The target was the phenylacetic acid degradation protein PaaD from a Rhodospirillaceae bacterium, possibly a single domain of it, and the binder was a nanobody of 113 residues. All structures and binding effects described here were computed, and none was measured experimentally.

Target sequence: MNSTETAKKVASKILERDKTCRSMGICLEYINEGTATLSLEIKEQHVNGHGICHGGIIFTLSDSAFAFACNSRNAASVAQHASVTFIKPADLGDKLFATAKEISLVKRNGIYDVTVTNQNANVIAEFRGYSRTIKGPVLKEN

Starting nanobody: DVQLQASGGGSVQAGGSLRLSCVASQNILDFIAMGWYRQVPGSQRERVALIIVSNKFYAGSVEGRFTISRDNAKNSIYLQMNNLKPEDSAVYYCRALDGRHYWGQGTQVTVSS

Computed backbone of the complex, before any changes:
């Protein structure tokens, strides 16, 4: 199975089991080895009383993109550290895209940058995740 | 350094069509977003059409008339402009984003009554 097929199968398995992404409306747009793009339409349940998207929602979207990217090689991986910088607010009705890209992978430790943009390609947030590979693959042998 | 080469501008009568092309110097799958902007003298550049992965976004004034598309094999995006109006006259710029912003040199579109 080539690297692209592996990434797609891992993403499918993760998406099948991820109730948080499903309940929030987070969608997978693109997956490949070391990279993922997820999207979210900002609706009433994501915003405060002024129509501004809560930072925790943007963090969750970013963290999800990071998770898909760092697991894409079928080496089960978890977040060890993450940080986010909010650049511009996201408003009710925006469609956000979080694109995770692998910056470094050395043994069990990965570093991934996630850029969040809106439908106008304006940067909403920058996120960096630090992953740690754990025991076992994401896809079980049969 | 990323290079964006836009072409396909020209003069056309109202109601006519034009197709703009933008060729990138690198694999366009590496960009978060690509699209078309336009500018008339004395104004800010405005978004005309944008593609992010498989999602397409249009300015309201061109929706239904303009279509953005992508050919990954040619590292190119296109803007098919139908039913052109005099208010569509502008310099059209190709844009790409990979964390940094890149702009092409522009191509003039002129629509006469």

The site spanned target strands carrying E29, T37, K95, F97, T99, K101 and T115, and an adjoining loop carrying Q119, N120 and A121. Nanobody numbering is sequential along the chain. Each candidate was built on and compared with the template, the best design so far. Substitutions always refer to the binder.

## Candidate 1: N55I

N55, in CDR2, hydrogen-bonded to target E29 and K95 and packed against target F97. With isoleucine there, predicted binding was sharply reduced, and no reliable pose emerged. A hydrocarbon side chain cannot form those hydrogen bonds, which probably left the charged target residues without a partner.

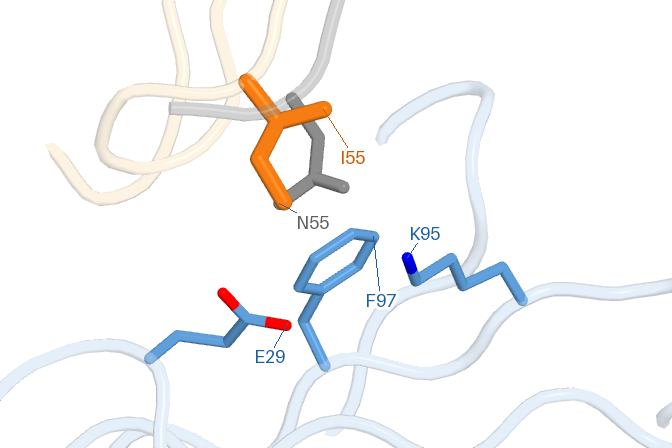
N55I near target E29, K95 and F97, with the old side chain gray, the new one orange and target residues blue. Each close-up shows one of several predicted models, with close polar atoms joined by dashes; the text counts only contacts that most of the models share.

## Candidate 2: F57T

F57, also in CDR2, lay against target F97 and Q119. The modelled interface deteriorated with threonine, and the binder could not be placed with confidence. Threonine is probably too short to replace the broad nonpolar face of the ring.

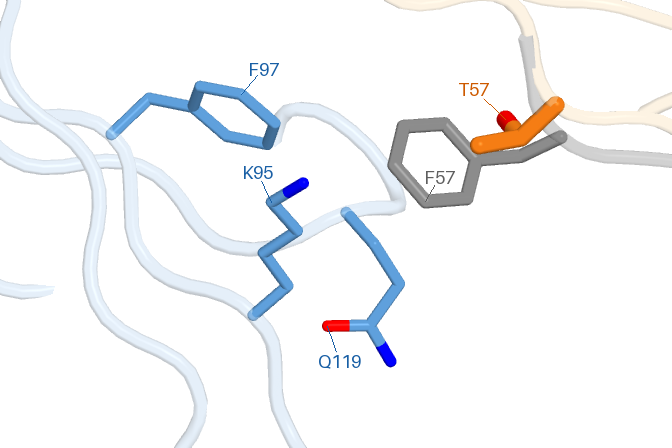
F57T beside target K95, F97 and Q119.

## Candidate 3: F57Y

This substitution added a hydroxyl to the ring resting on target F97 and Q119. It was predicted to diminish binding greatly. The pose was again uncertain, so the cause could only be inferred: the site may have no room or partner for a polar tip.

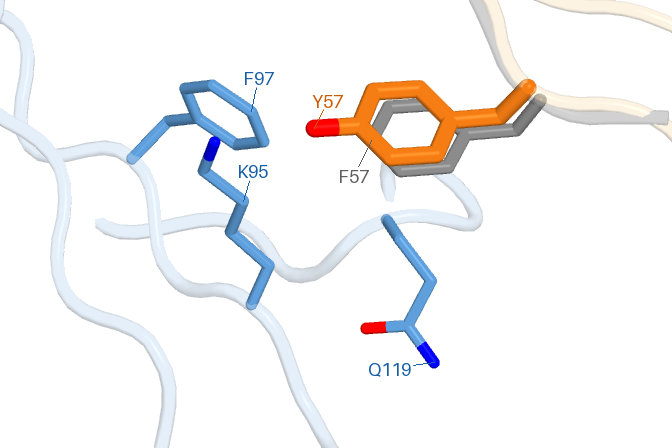
F57Y with target K95, F97 and Q119.

## Candidate 4: L50S

L50, in CDR2, packed against N120 in the target loop. Serine greatly reduced predicted binding and gave no dependable pose. Shrinking the side chain likely removed the nonpolar surface on which the loop rested.

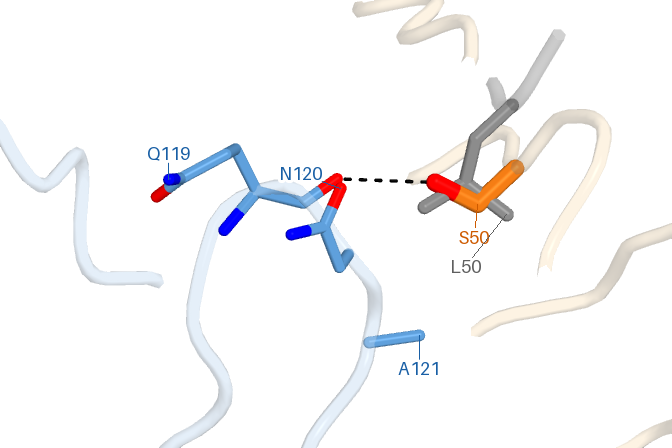
L50S next to target Q119, N120 and A121.

## Candidate 5: L50F

The same leucine, in contact with target N120, was enlarged to phenylalanine. The modelled interface deteriorated severely, and the binding geometry was unresolved. Hydrophobicity alone was apparently insufficient, perhaps because a rigid ring crowds the loop.

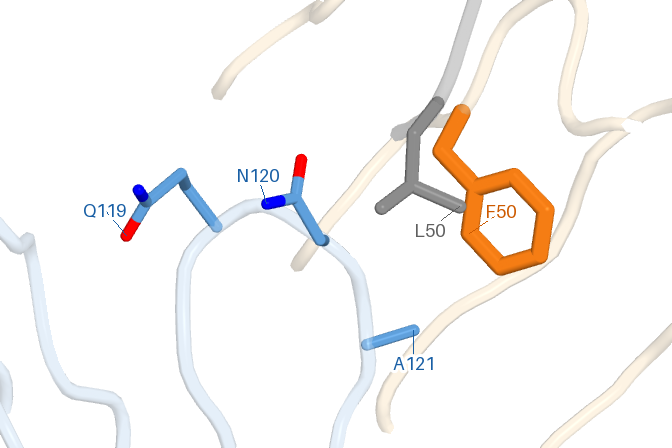
L50F facing target Q119, N120 and A121.

## Candidate 6: S54N

S54, in CDR2, only grazed target E29. Predicted binding was essentially unchanged by asparagine, and the starting design remained the template. The new residue made no lasting target contact, suggesting a peripheral position.

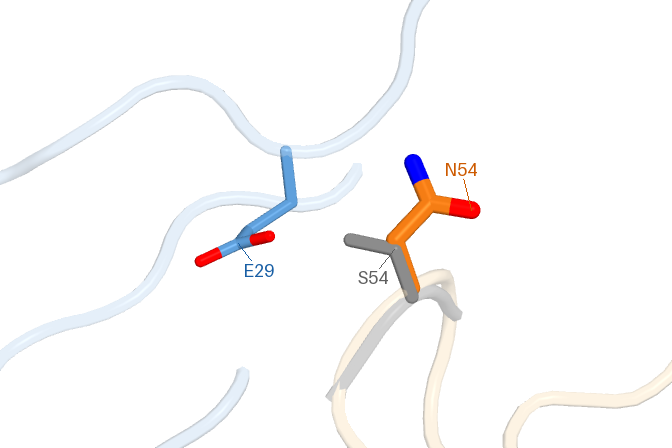
S54N near target E29.

## Candidate 7: L97F

Binder L97, in CDR3, made marginal contact with target T117 and A121. With phenylalanine, predicted binding stayed about level, and the substitution was not kept. The ring packed against target T115, T117 and V123, but this wider contact brought no evident benefit.

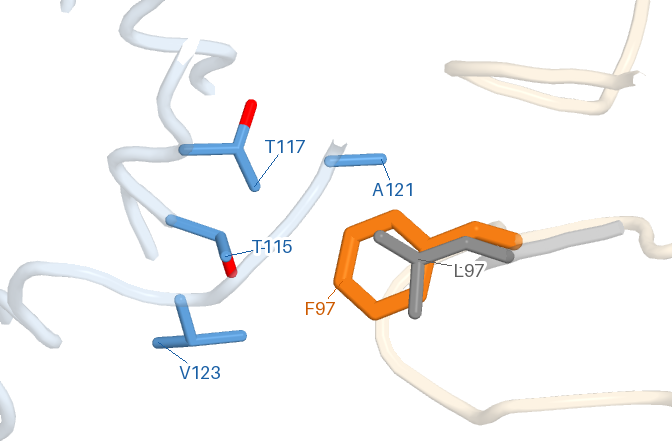
L97F among target T115, T117, A121 and V123.

## Candidate 8: D98Q

D98, in CDR3, just brushed target K101. The modelled interface improved with glutamine, and this candidate became the template. Q98 had no persistent target contact, and binder I52 lost its packing against target Q119, so the contacts did not explain the gain.

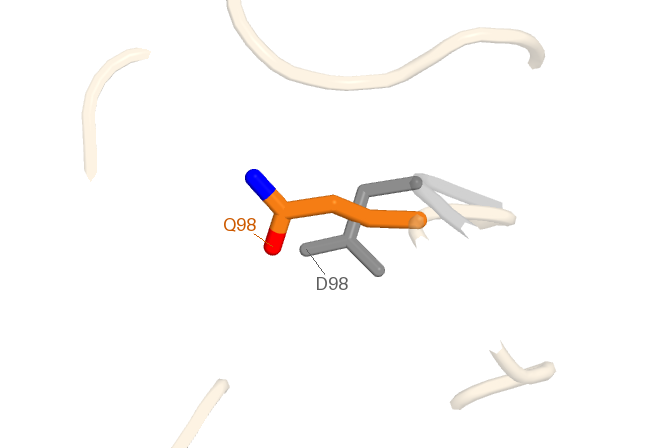
D98Q, with no target residue close enough to be drawn.

## Candidate 9: L50I

In the template, L50 lay against target N120 and A121. Its isomer isoleucine was predicted to boost binding substantially and was carried forward with D98Q. I50 touched the same residues, while binder L97 gained packing against target V123. Branching nearer the backbone may have fitted the loop better and let CDR3 settle closer, a balance that neither serine nor phenylalanine could offer.

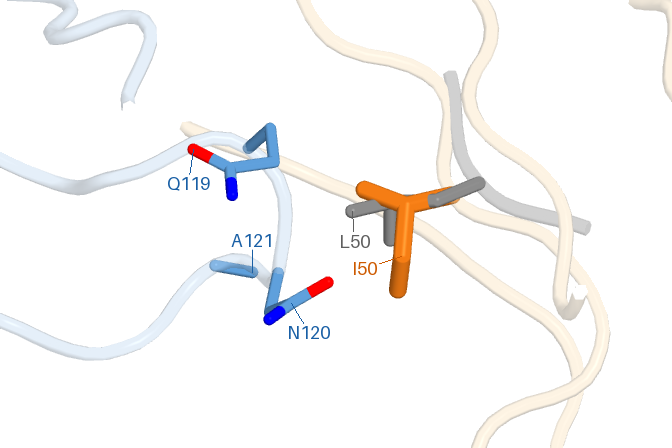
L50I alongside target Q119, N120 and A121.

## Candidate 10: F57H

Histidine replaced the phenylalanine that still packed on target F97 and Q119. Predicted binding fell steeply, and no trustworthy pose was found. Like tyrosine, histidine offers a ring with polar atoms, and this patch seemed to prefer a wholly nonpolar one.

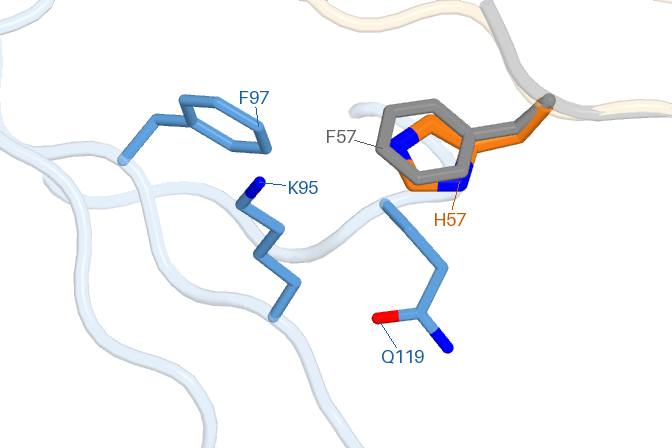
F57H laid onto the earlier design's pose, with target K95, F97 and Q119.

## Candidate 11: A33V

A33, in CDR1, lightly touched target A121. Valine made the modelled interface deteriorate markedly. V33 packed against target T117, but binder L97 lost its contact with target V123. The extra bulk may have wedged the surfaces apart.

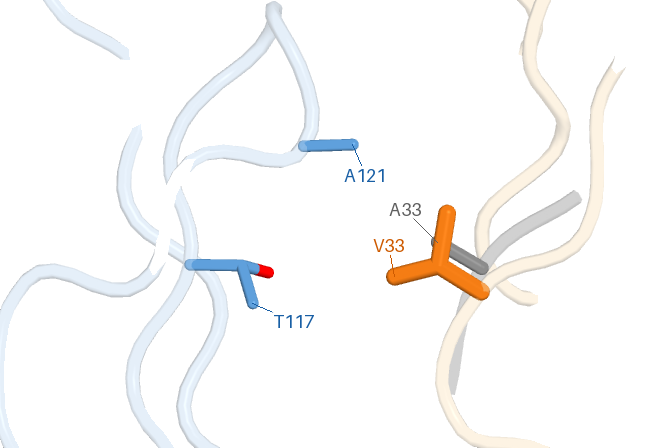
A33V near target T117 and A121.

## Candidate 12: I28T

I28, in CDR1, had no consistent contact with the target. Predicted binding was improved by threonine, which joined L50I and D98Q in the template. T28 also stayed clear of the target, so any effect was presumably indirect, perhaps through the shape of CDR1.

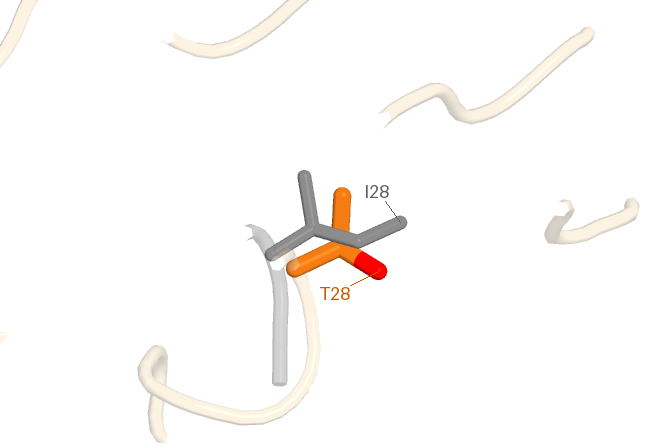
I28T, with no target residue near enough to be shown.

## Candidate 13: I50L

This substitution restored leucine where I50 packed against target N120 and A121. It was predicted to diminish binding strongly. L50 touched N120 but no longer A121, and binder framework residue R47 lost its packing against N120. The reversal supported the inference that the loop is sensitive to side-chain shape even at equal size.

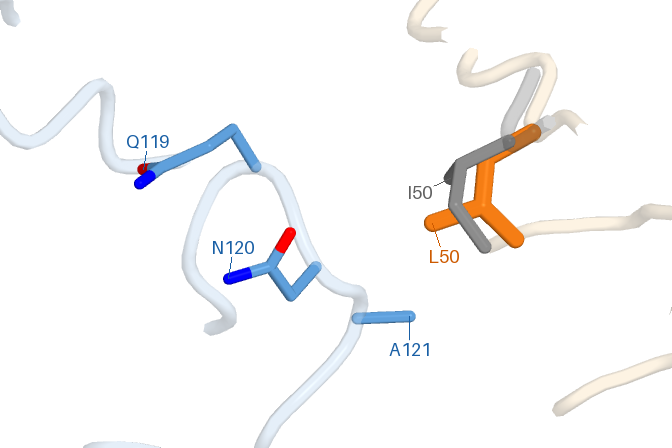
I50L beside target Q119, N120 and A121.

## Candidate 14: N55H

N55 still hydrogen-bonded to target E29 and K95 and leaned on target F97. Histidine left predicted binding much as it was and was not adopted. H55 kept the hydrogen bond to E29 and packed against E29 and F97, but lost the bond to K95. Unlike isoleucine, it could still donate to the carboxylate, and ring packing may have offset the loss.

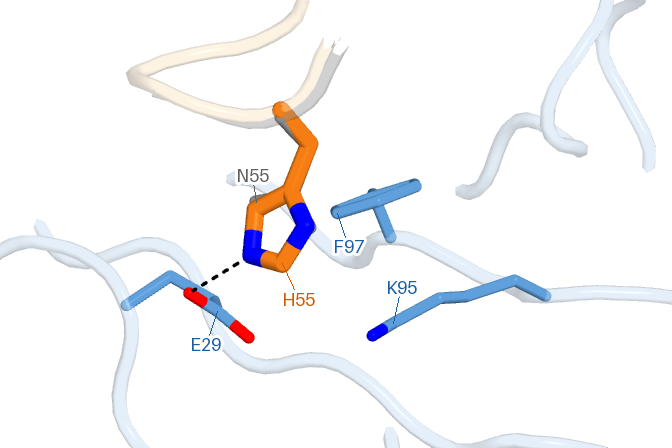
N55H with target E29, K95 and F97.

## Candidate 15: F57Y

Tyrosine was placed at position 57 of the current template, where phenylalanine contacted target F97 and Q119. The modelled interface deteriorated badly, as it had on the starting design. This time a pose was obtained, with Y57 packing on the same residues. The contacts did not account for the drop, though the cost of burying an unpaired hydroxyl could.

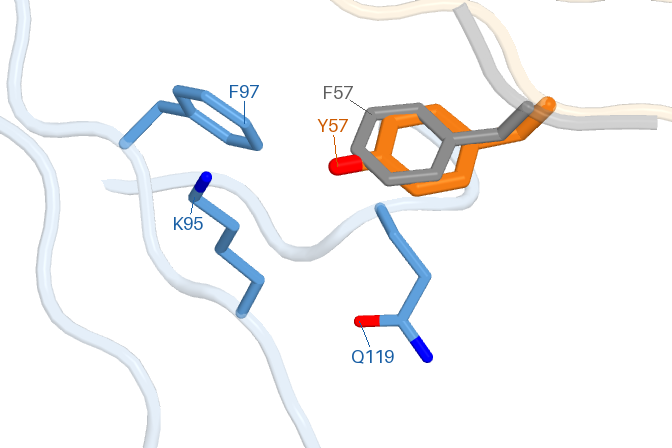
F57Y against target K95, F97 and Q119.

## Candidate 16: H101V

Binder H101, in CDR3, made only glancing contact with target A121. With valine, predicted binding was heavily reduced. V101 had no stable target contact, the pose shifted, and binder I50 lost its packing against target N120. The histidine may have helped orient the nanobody despite its slight direct contact.

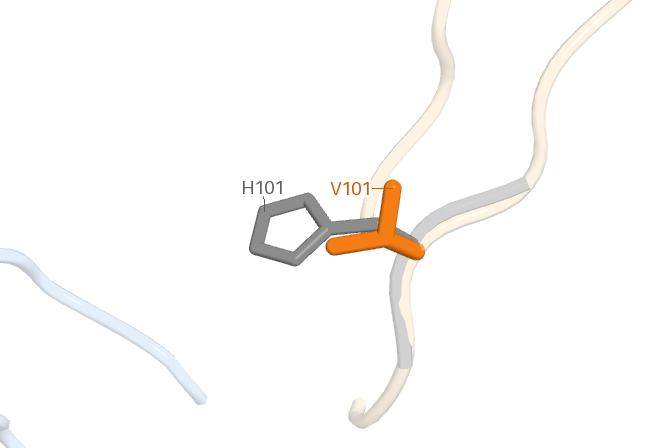
H101V with the old binder laid onto the new pose and no target residue close enough to be drawn.

## Candidate 17: D30H

D30, in CDR1, hydrogen-bonded through its backbone to target K101. Histidine made no appreciable difference to predicted binding, and the template stood. The bond persisted, and binder Q98 gained packing against K101. An interaction made by the backbone probably depends little on the side chain.

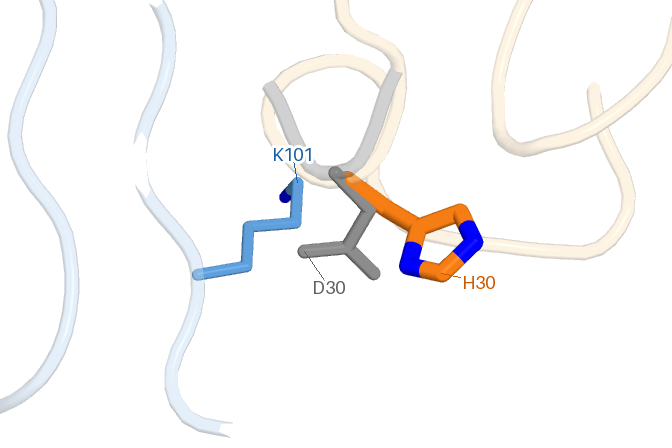
D30H next to target K101.

## Candidate 18: N55W

Tryptophan replaced the asparagine that bonded to target E29 and K95 and packed on target F97. Predicted binding was reduced. W55 hydrogen-bonded to E29 and packed against E29, K95 and F97, but made no hydrogen bond to K95. Since histidine had tolerated that same loss, the larger ring was the likelier problem, while the retained bond to E29 may explain why the drop was milder than with isoleucine.

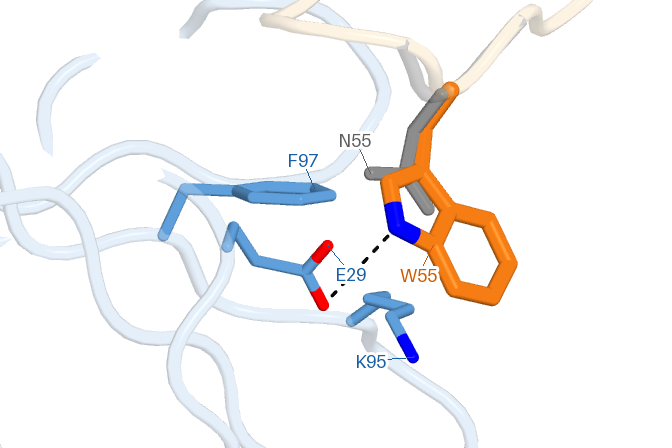
N55W among target E29, K95 and F97.

## The final design

The best design overall was candidate 12, carrying I28T/L50I/D98Q. Its predicted binding was greatly improved over the start, and its interface was modelled with confidence.

Final nanobody: DVQLQASGGGSVQAGGSLRLSCVASQNTLDFIAMGWYRQVPGSQRERVAIIIVSNKFYAGSVEGRFTISRDNAKNSIYLQMNNLKPEDSAVYYCRALQGRHYWGQGTQVTVSS

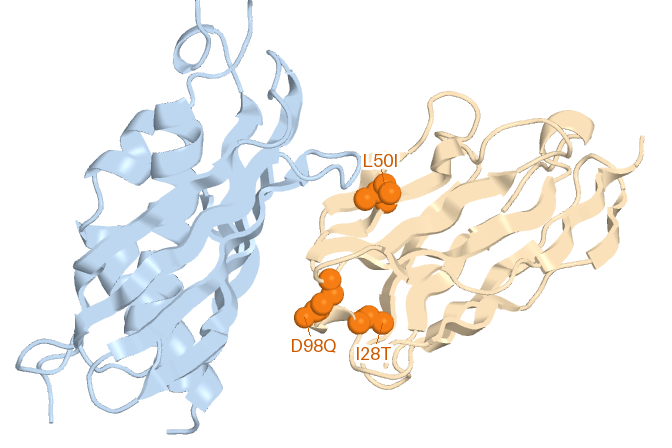
The whole final complex, with the target pale blue, the binder pale orange and the side chains that differ from the start as orange spheres.

## What the predictions favored

CDR2 carried much of the interface. Against target N120 and A121, the predictions favored isoleucine at binder position 50 over serine, phenylalanine and even leucine. Against target F97 and Q119, they favored phenylalanine at 57 over threonine or a ring with polar atoms. Beside target E29 and K95, position 55 suited a modestly sized hydrogen-bond donor, asparagine or histidine, rather than isoleucine or tryptophan.

Around this core, binder D30 bonded through its backbone to target K101, and binder L97 packed on target V123. Both positions tolerated the substitution tried. Binder L29 touched target Y30, I32 touched T99 and T115, R47 touched N120, I52 touched F97, and V53 touched Y30 and T37, but no alternatives were tested at these binder positions.

Elsewhere in the binder, the predictions favored keeping alanine at 33 and histidine at 101, since valine at either cost packing made by other residues. They also preferred the neutral polar T28 and Q98, for reasons the contacts did not reveal. Added bulk never improved the modelled interface merely by touching more of the target.